# Exploring a minibinder for a bacterial DUF924 protein

The target is a bacterial DUF924 domain-containing protein.

Target sequence: MNNKSITPDDILEYWFSEKSKQYWFASTLEIDNEIREKYEDIWDRAASGELNDWQDSAEGSLALIIIFDQFPLNMFRGYAKAFKTESMGIEVALNAINNGFDEELSNEVEQLFLFMPLMHSENLDHQNLQVYLFEKYNFNLDFSVHHRNIVKKFGRFPHRNEILGRMSTMEELDYLLSDGSFRG

Starting binder sequence: MEEFIPKEEVIKRLEEVIEFIKEERLFEGQIPYYEKLLEEVKSKKSDKLNSENYPGIDFERFFY

Backbone model:
């Protein structure tokens, strides 16, 4: 059996399969382990800069974004490592948008995932950009503005404070104790 | 080491996911899956869940 190199199409086929879609919002330990077994090695390669030329196309950029921004949420759930490559995902998203790659994607769900690193960013300028893009593509603005409002208010996402070893302010603690602060 | 979560909290969060998906036109096809998952969680006898039977709700992906 030949060892197969993973391509952008392999990542996109996996993530946008009907099976994977069922776990986007609620995963299981089995699915988290599957993603880790299949893709932790390519995540290491991507994080080292080995796959930077994937940014030469819309599909390659989206695949890198899935690797940097989405897979760590499954592979490293509950650990600070889940956020280690967030900045790399943001850089890929900004480059892709600057090159017009969002307009080359024919699938709106793919466009939404291309913008996801900006929504995950604790930088208000990135948040303003993602709100603009959600409006441009007629995605749900309530969802988009909600994320920006959190960063505008606190300068960061307070839910990450514990996992990242950050001391919460009193205002952030009040927010975390309010309705909607579910954590296991 | 087991971590426990009140079943009621998991139910609340799944209901929020379903409400979000119903409002977002791009995810409509996934509603039946999450409704089935919600019913499965409701059917569990324990009022507490652990890491083995707890759905890993991905709040960072879409909510926070």

None of these binders has been made or tested, so every structure and outcome here is a computed prediction.

## Step 1: Tyr64→Trp

Would Tyr64→Trp make the binder hold the target any differently from the template, meaning the best design so far?

Result: No, predicted binding is essentially the same, and the starting design remains the template.

The binder's last residue rests against target His159. Tryptophan keeps that contact and also reaches target Ile150, but the larger ring brings no evident benefit.

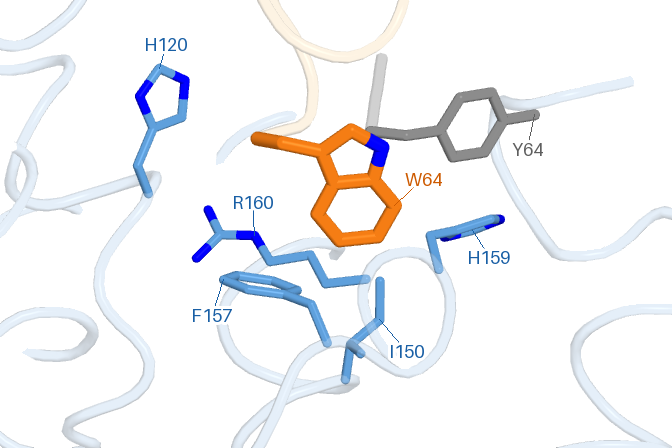
Tyr64→Trp near target Ile150 and His159, with the old side chain overlaid in gray, the new one in orange and target residues in blue. These views use one predicted model apiece and draw its polar contacts as dashes; the discussion ignores those that don't recur across predictions.

## Step 2: Leu26→Val

In which direction does Leu26→Val push binding?

Result: Predicted binding stays put, and so does the template.

Leu26, in the loop between the binder's helices, lies against target Glu108, Val109, Leu112 and Phe139. The shorter valine keeps only Glu108 and Phe139. Binder Glu24 picks up target Leu112, which may partly compensate.

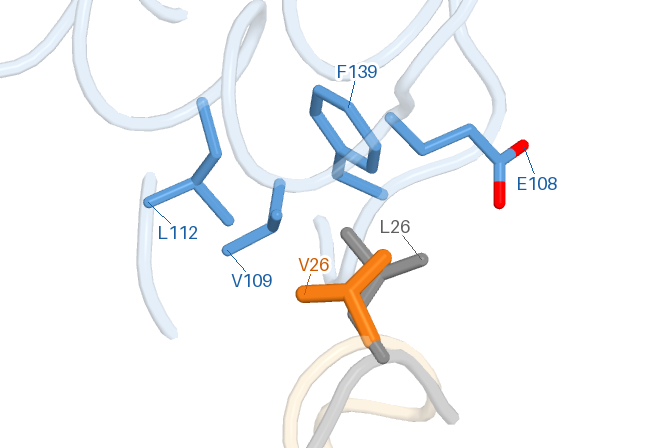
Leu26→Val beside target Glu108, Val109, Leu112 and Phe139.

## Step 3: Arg13→Ala, Phe20→Tyr and Tyr33→Met

Does binding come through Arg13→Ala, Phe20→Tyr and Tyr33→Met intact?

Result: No, it is predicted to weaken, so the template stands.

In the binder's first helix, Arg13 has no steady partner on the target to lose, and Tyr20 meets target Phe25 and Phe143 as phenylalanine does. In the second helix, Met33 keeps target Gln22 but loses Tyr23. Removing that aromatic ring from the binder may matter, though no change is isolated here.

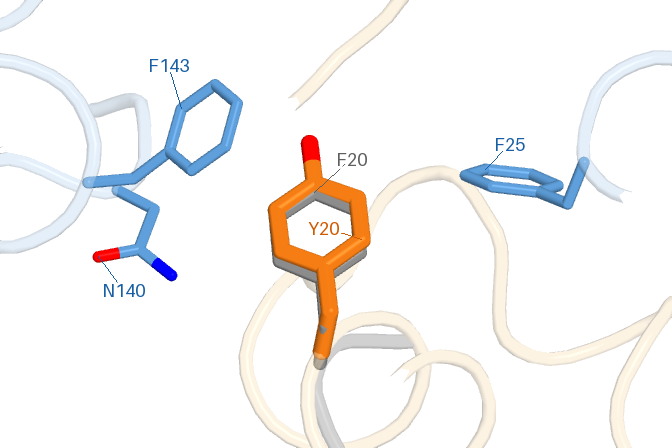
Phe20→Tyr with target Phe25, Asn140 and Phe143.

## Step 4: Leu26→Arg

Does Leu26→Arg weaken or strengthen the binder's grip?

Result: It weakens the predicted grip and is dropped.

The variant cannot be placed reliably on the target, so its contacts are unknown. A long, charged arginine is plausibly a poor match for the greasy patch of target Val109, Leu112 and Phe139 that leucine covers.

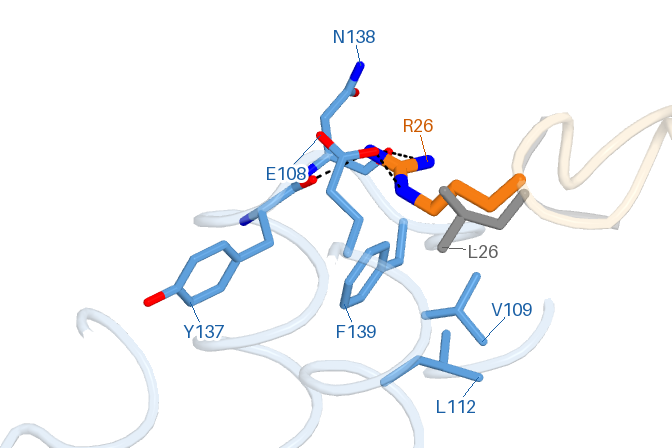
Leu26→Arg with target Glu108, Val109, Leu112 and Phe139.

## Step 5: Tyr33→Asn, Leu37→Gly and Tyr64→Met

Would I be glad or sorry to order Tyr33→Asn, Leu37→Gly and Tyr64→Met?

Result: Probably sorry, as predicted binding gets worse. The template stays.

In the template, Tyr33 meets target Gln22 and Tyr23, Leu37 grazes target Ala26, and Tyr64 meets target His159. The variant's placement is uncertain. Glycine may loosen the binder's second helix, and asparagine offers less surface than tyrosine, but the effects cannot be separated.

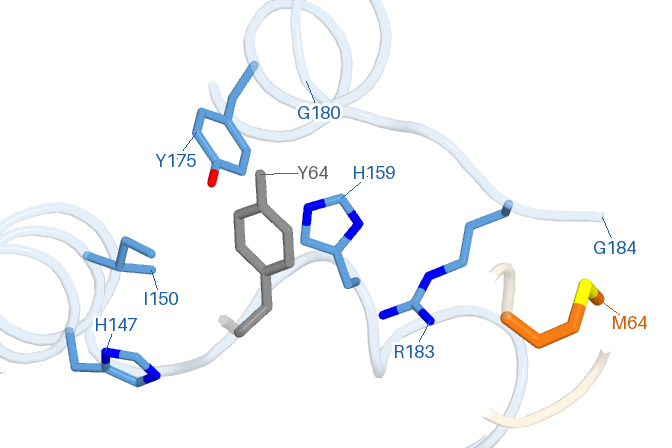
Tyr64→Met, overlaid on the template's pose, near target His147, Ile150 and His159.

## Step 6: Gly56→Ala, Arg61→Gln and Tyr64→Gln

Would Gly56→Ala, Arg61→Gln and Tyr64→Gln leave binding any different from the template's?

Result: Yes, it is predicted to be far weaker, and none is kept.

All three lie in the binder's tail, where Gly56 makes a backbone hydrogen bond with target Ser27. Binder Arg61 nestles among target Trp15, Trp24, Gln70 and Leu73, hydrogen bonding to Gln70, Asn74 and the Trp24 backbone. The shorter, neutral glutamine probably cannot reproduce that network, although the variant gives no dependable structure and the other changes may contribute.

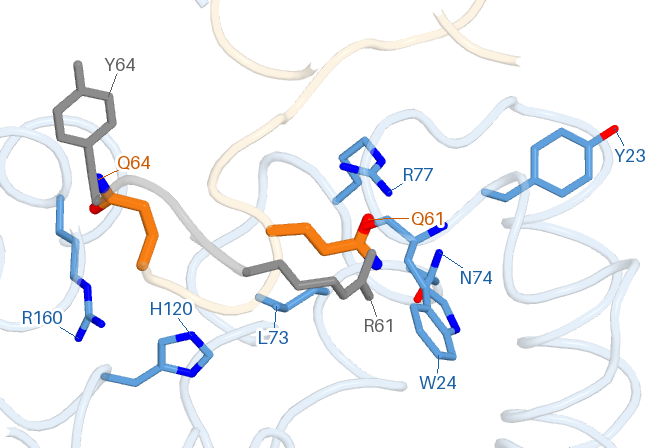
Arg61→Gln and Tyr64→Gln with target Trp24, Leu73, Asn74 and His120.

## Step 7: Tyr34→Glu, Arg61→Val and Phe62→Leu

Which way do Tyr34→Glu, Arg61→Val and Phe62→Leu move binding?

Result: Downward, in the prediction, so the template holds.

Binder Tyr34 hydrogen bonds to the backbone of target Gln22 and Phe25, while binder Phe62 sits among target Trp24, Phe25, Phe113, Met116 and Phe143. Leucine may fill that hollow less well, and valine cannot make Arg61's side-chain hydrogen bonds. With no trustworthy model of this complex, the cause stays open.

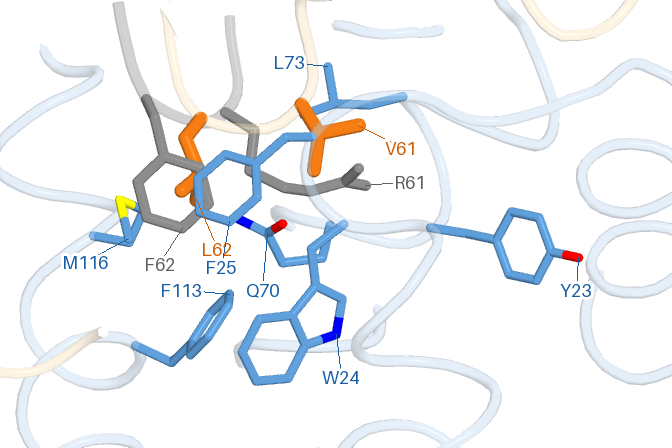
Arg61→Val and Phe62→Leu, overlaid on the template's pose, with target Trp24, Phe25, Gln70 and Met116.

## Step 8: Pro55→Val

Does binding come through Pro55→Val intact?

Result: Yes, and it is predicted to improve greatly. This becomes the template.

In the binder's tail, proline only skims target Ala26 and Ser27. Valine forms a backbone-to-backbone hydrogen bond with Ser27 and settles against target Thr28 and Arg77. Unlike proline, it has a backbone NH and readily adopts an extended shape, which may let the tail lie closer.

Elsewhere, binder Ile57 gains contact with target Ala26, while binder Leu26 loses target Val109.

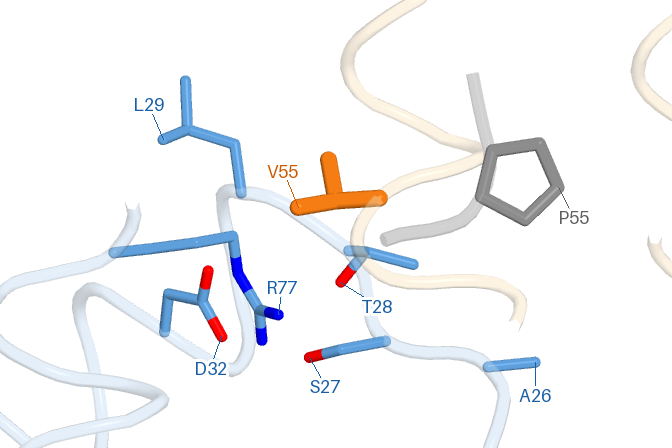
Pro55→Val beside target Ala26, Ser27, Thr28 and Arg77.

## Step 9: Tyr34→Leu, Ile57→Val and Phe59→Pro

Do Tyr34→Leu, Ile57→Val and Phe59→Pro loosen or tighten the grip?

Result: They loosen the predicted grip, and the template is unchanged.

Binder Leu34 still touches target Phe25 but lacks tyrosine's hydrogen bonds. In the tail, Val57 keeps target Ala26 and Pro59 meets target Phe182, while binder Phe62 and Phe63 lose backbone hydrogen bonds to target His147 and His159, respectively. Either region could be responsible.

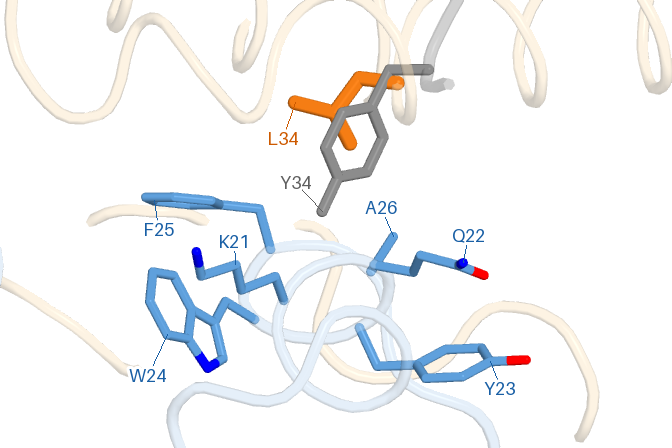
Tyr34→Leu with target Gln22, Phe25 and Ala26.

## Step 10: Arg25→Leu, Phe27→Tyr and Asn53→Phe

Would I be glad or sorry to order Arg25→Leu, Phe27→Tyr and Asn53→Phe?

Result: Probably sorry, since predicted binding is far worse. All three are dropped.

Leucine cannot keep binder Arg25's salt bridge with target Glu108. Tyrosine adds a hydroxyl where binder Phe27 meets target Trp24, Phe25 and Leu112, and burying an unpaired polar group is usually costly. Binder Asn53 only brushes target Ser27 and Thr28. The variant has no reliable pose to distinguish these possibilities.

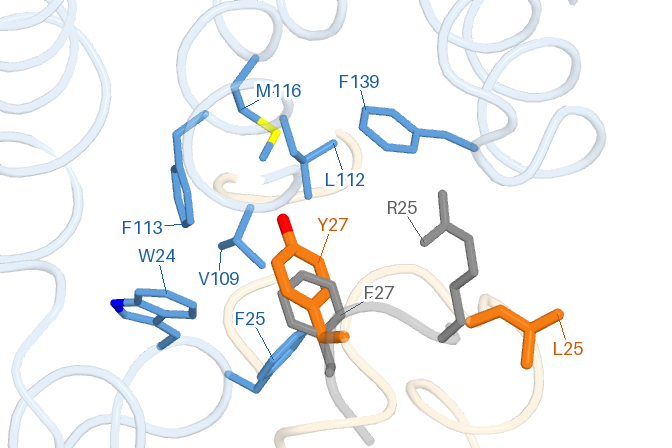
Phe27→Tyr and Arg25→Leu with target Trp24, Phe25, Leu112 and Phe139.

## Step 11: Phe59→Pro

Would Phe59→Pro alone make any difference to binding?

Result: Essentially none is predicted, so the template keeps Phe59.

The phenylalanine has no steady target contact, and proline merely grazes target Phe25. Binder Arg61 loses some packing against target Trp24 and Gln70 without evident cost. Proline alone therefore seems not to explain step 9.

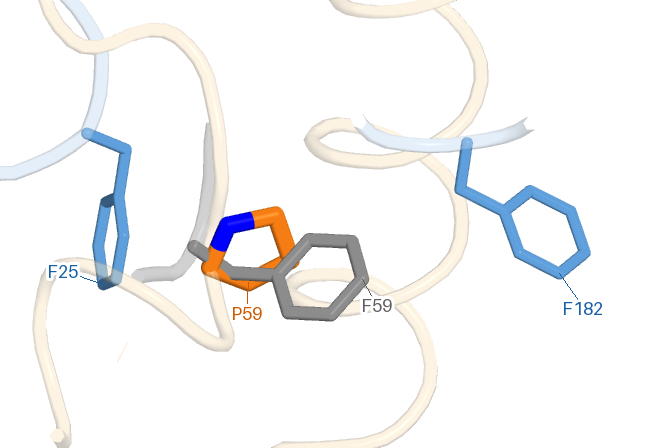
Phe59→Pro with target Phe25 and Phe182.

## Step 12: Glu24→Tyr, Tyr34→Leu and Tyr64→Ser

In which direction do Glu24→Tyr, Tyr34→Leu and Tyr64→Ser push binding?

Result: Upward, by prediction. All three join Val55 in the template.

At the end of the binder's first helix, Glu24 hardly reaches target Asn140. Tyr24 hydrogen bonds to it through its own backbone and lies against target Asp142 and Phe143, where a neutral ring may suit better than another acid. Nearby, binder Leu26 trades target Glu108 and Phe139 for Phe134 and Phe143.

Binder Leu34 again keeps target Phe25 while losing tyrosine's hydrogen bonds. Binder Ser64 gives up packing against target Leu73, Phe83, His159 and Phe182 and hydrogen bonds to target His120. The credit belongs to the set.

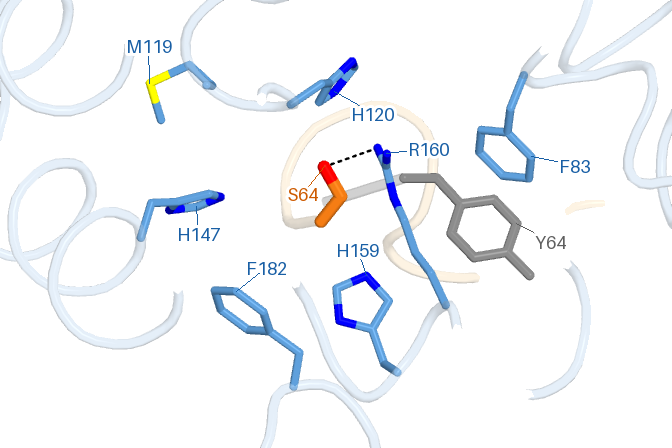
Tyr64→Ser with target Phe83, His120, His159 and Phe182.

## Step 13: Tyr33→Glu

Does binding come through Tyr33→Glu intact?

Result: No, predicted binding falls sharply. The template keeps Tyr33.

Here the binder's tyrosine hydrogen bonds to target Glu18 and lies along target Lys21 and Gln22. Glutamate retains only a faint touch on Gln22. The lost packing and hydrogen bond are the likely cause, perhaps compounded by repulsion from Glu18.

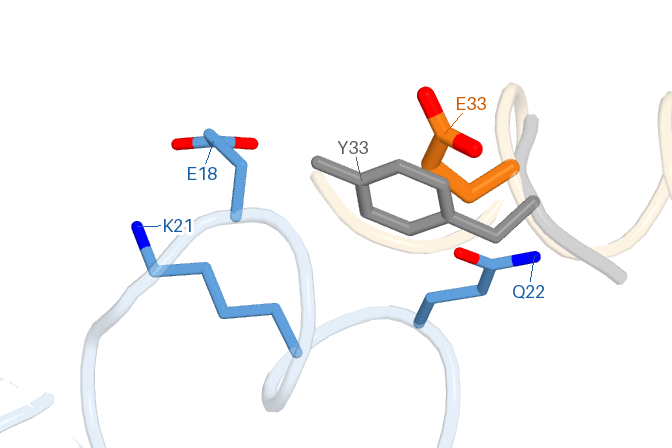
Tyr33→Glu beside target Glu18, Lys21 and Gln22.

## Step 14: Tyr24→Glu, Tyr33→Phe and Ser64→Tyr

Do Tyr24→Glu, Tyr33→Phe and Ser64→Tyr weaken or strengthen the grip?

Result: They greatly weaken the predicted grip, so the template stands.

Binder Glu24 bonds to the backbone of target Asn140 but gives up Asp142 and Phe143. Binder Phe33 meets target Gln22 and Tyr23, with no hydroxyl to offer Glu18. Binder Tyr64 exchanges target His120 for His146, Phe157, His159 and Arg160. The losses at positions 24 and 33 are plausible causes, though neither is isolated.

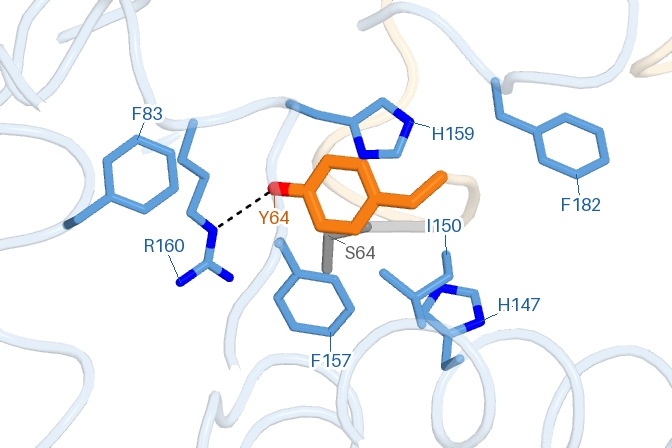
Ser64→Tyr with target Phe157, His159 and Arg160.

## Step 15: Ser64→Asn

Would I be glad or sorry to order Ser64→Asn?

Result: Neither, as predicted binding is about the same. The template keeps Ser64.

Asparagine trades the hydrogen bond to target His120 for contact with target Leu73 and Phe83. As in step 1, the binder's last position appears tolerant.

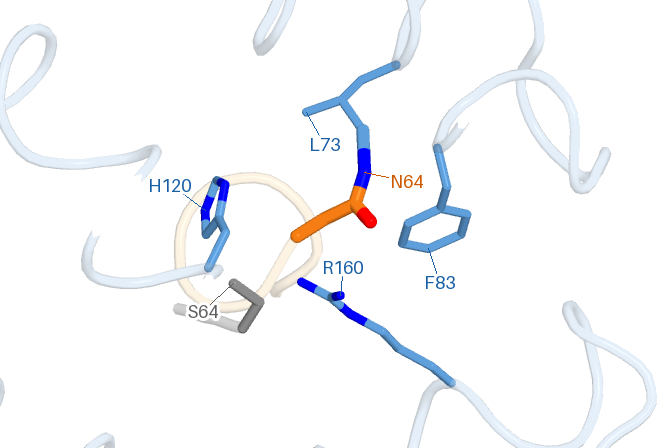
Ser64→Asn, with the old binder overlaid on the new pose, near target Leu73, Phe83 and His120.

## Step 16: Leu26→Asp

Would Leu26→Asp leave binding any different from the template's?

Result: Yes, it is predicted to be weaker, so leucine stays.

Aspartate keeps target Leu112 and hydrogen bonds to the backbone of target Asn140, but loses Phe134 and Phe143. With valine tolerated earlier and both charges unfavorable, binder position 26 seems to prefer a nonpolar side chain.

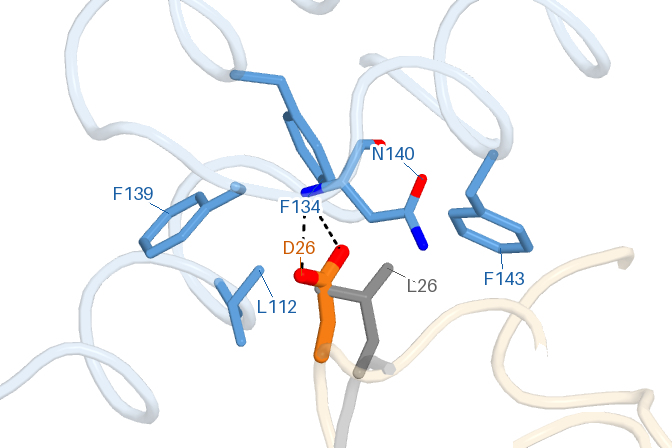
Leu26→Asp with target Leu112, Phe134, Asn140 and Phe143.

## The best design: Glu24→Tyr, Tyr34→Leu, Pro55→Val and Ser64 in place of Tyr

The template from step 12 is the best overall, with a confidently modelled interface and far better predicted binding than the start.

Final sequence: MEEFIPKEEVIKRLEEVIEFIKEYRLFEGQIPYLEKLLEEVKSKKSDKLNSENYVGIDFERFFS

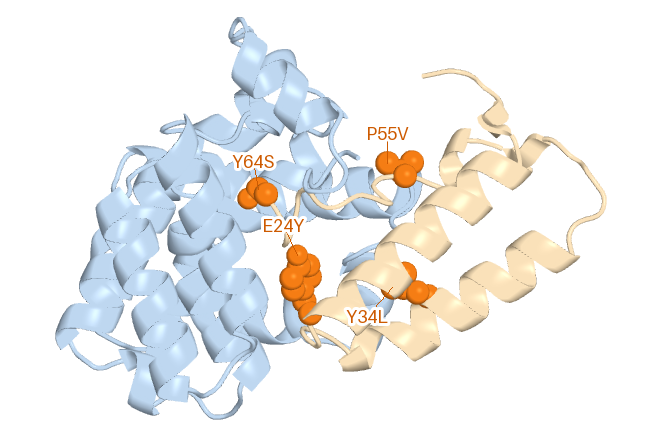
The final complex, with the target in pale blue, the binder in pale orange and side chains that differ from the start as orange spheres.

## What this target wants from a binder

The predictions favor nonpolar side chains over the target's hydrophobic surface. Binder Leu26 and Phe27 together cover target Trp24, Phe25, Leu112 and Phe143, while binder Val17, Leu34 and Phe62 also gather around Phe25.

Single changes give the clearest guidance. They favor valine over proline at binder position 55, where the backbone can pair with target Ser27, and tyrosine over glutamate at 33, facing target Glu18. They disfavor either charge at binder position 26.

The models also support keeping binder Arg61 in its network with target Trp24, Gln70 and Asn74, binder Tyr24 against target Phe143, and phenylalanine at binder positions 27 and 62. That advice is less certain, because it rests on contacts and combined changes. Binder positions 59 and 64 look the most forgiving, with no single change tried at either appreciably moving predicted binding.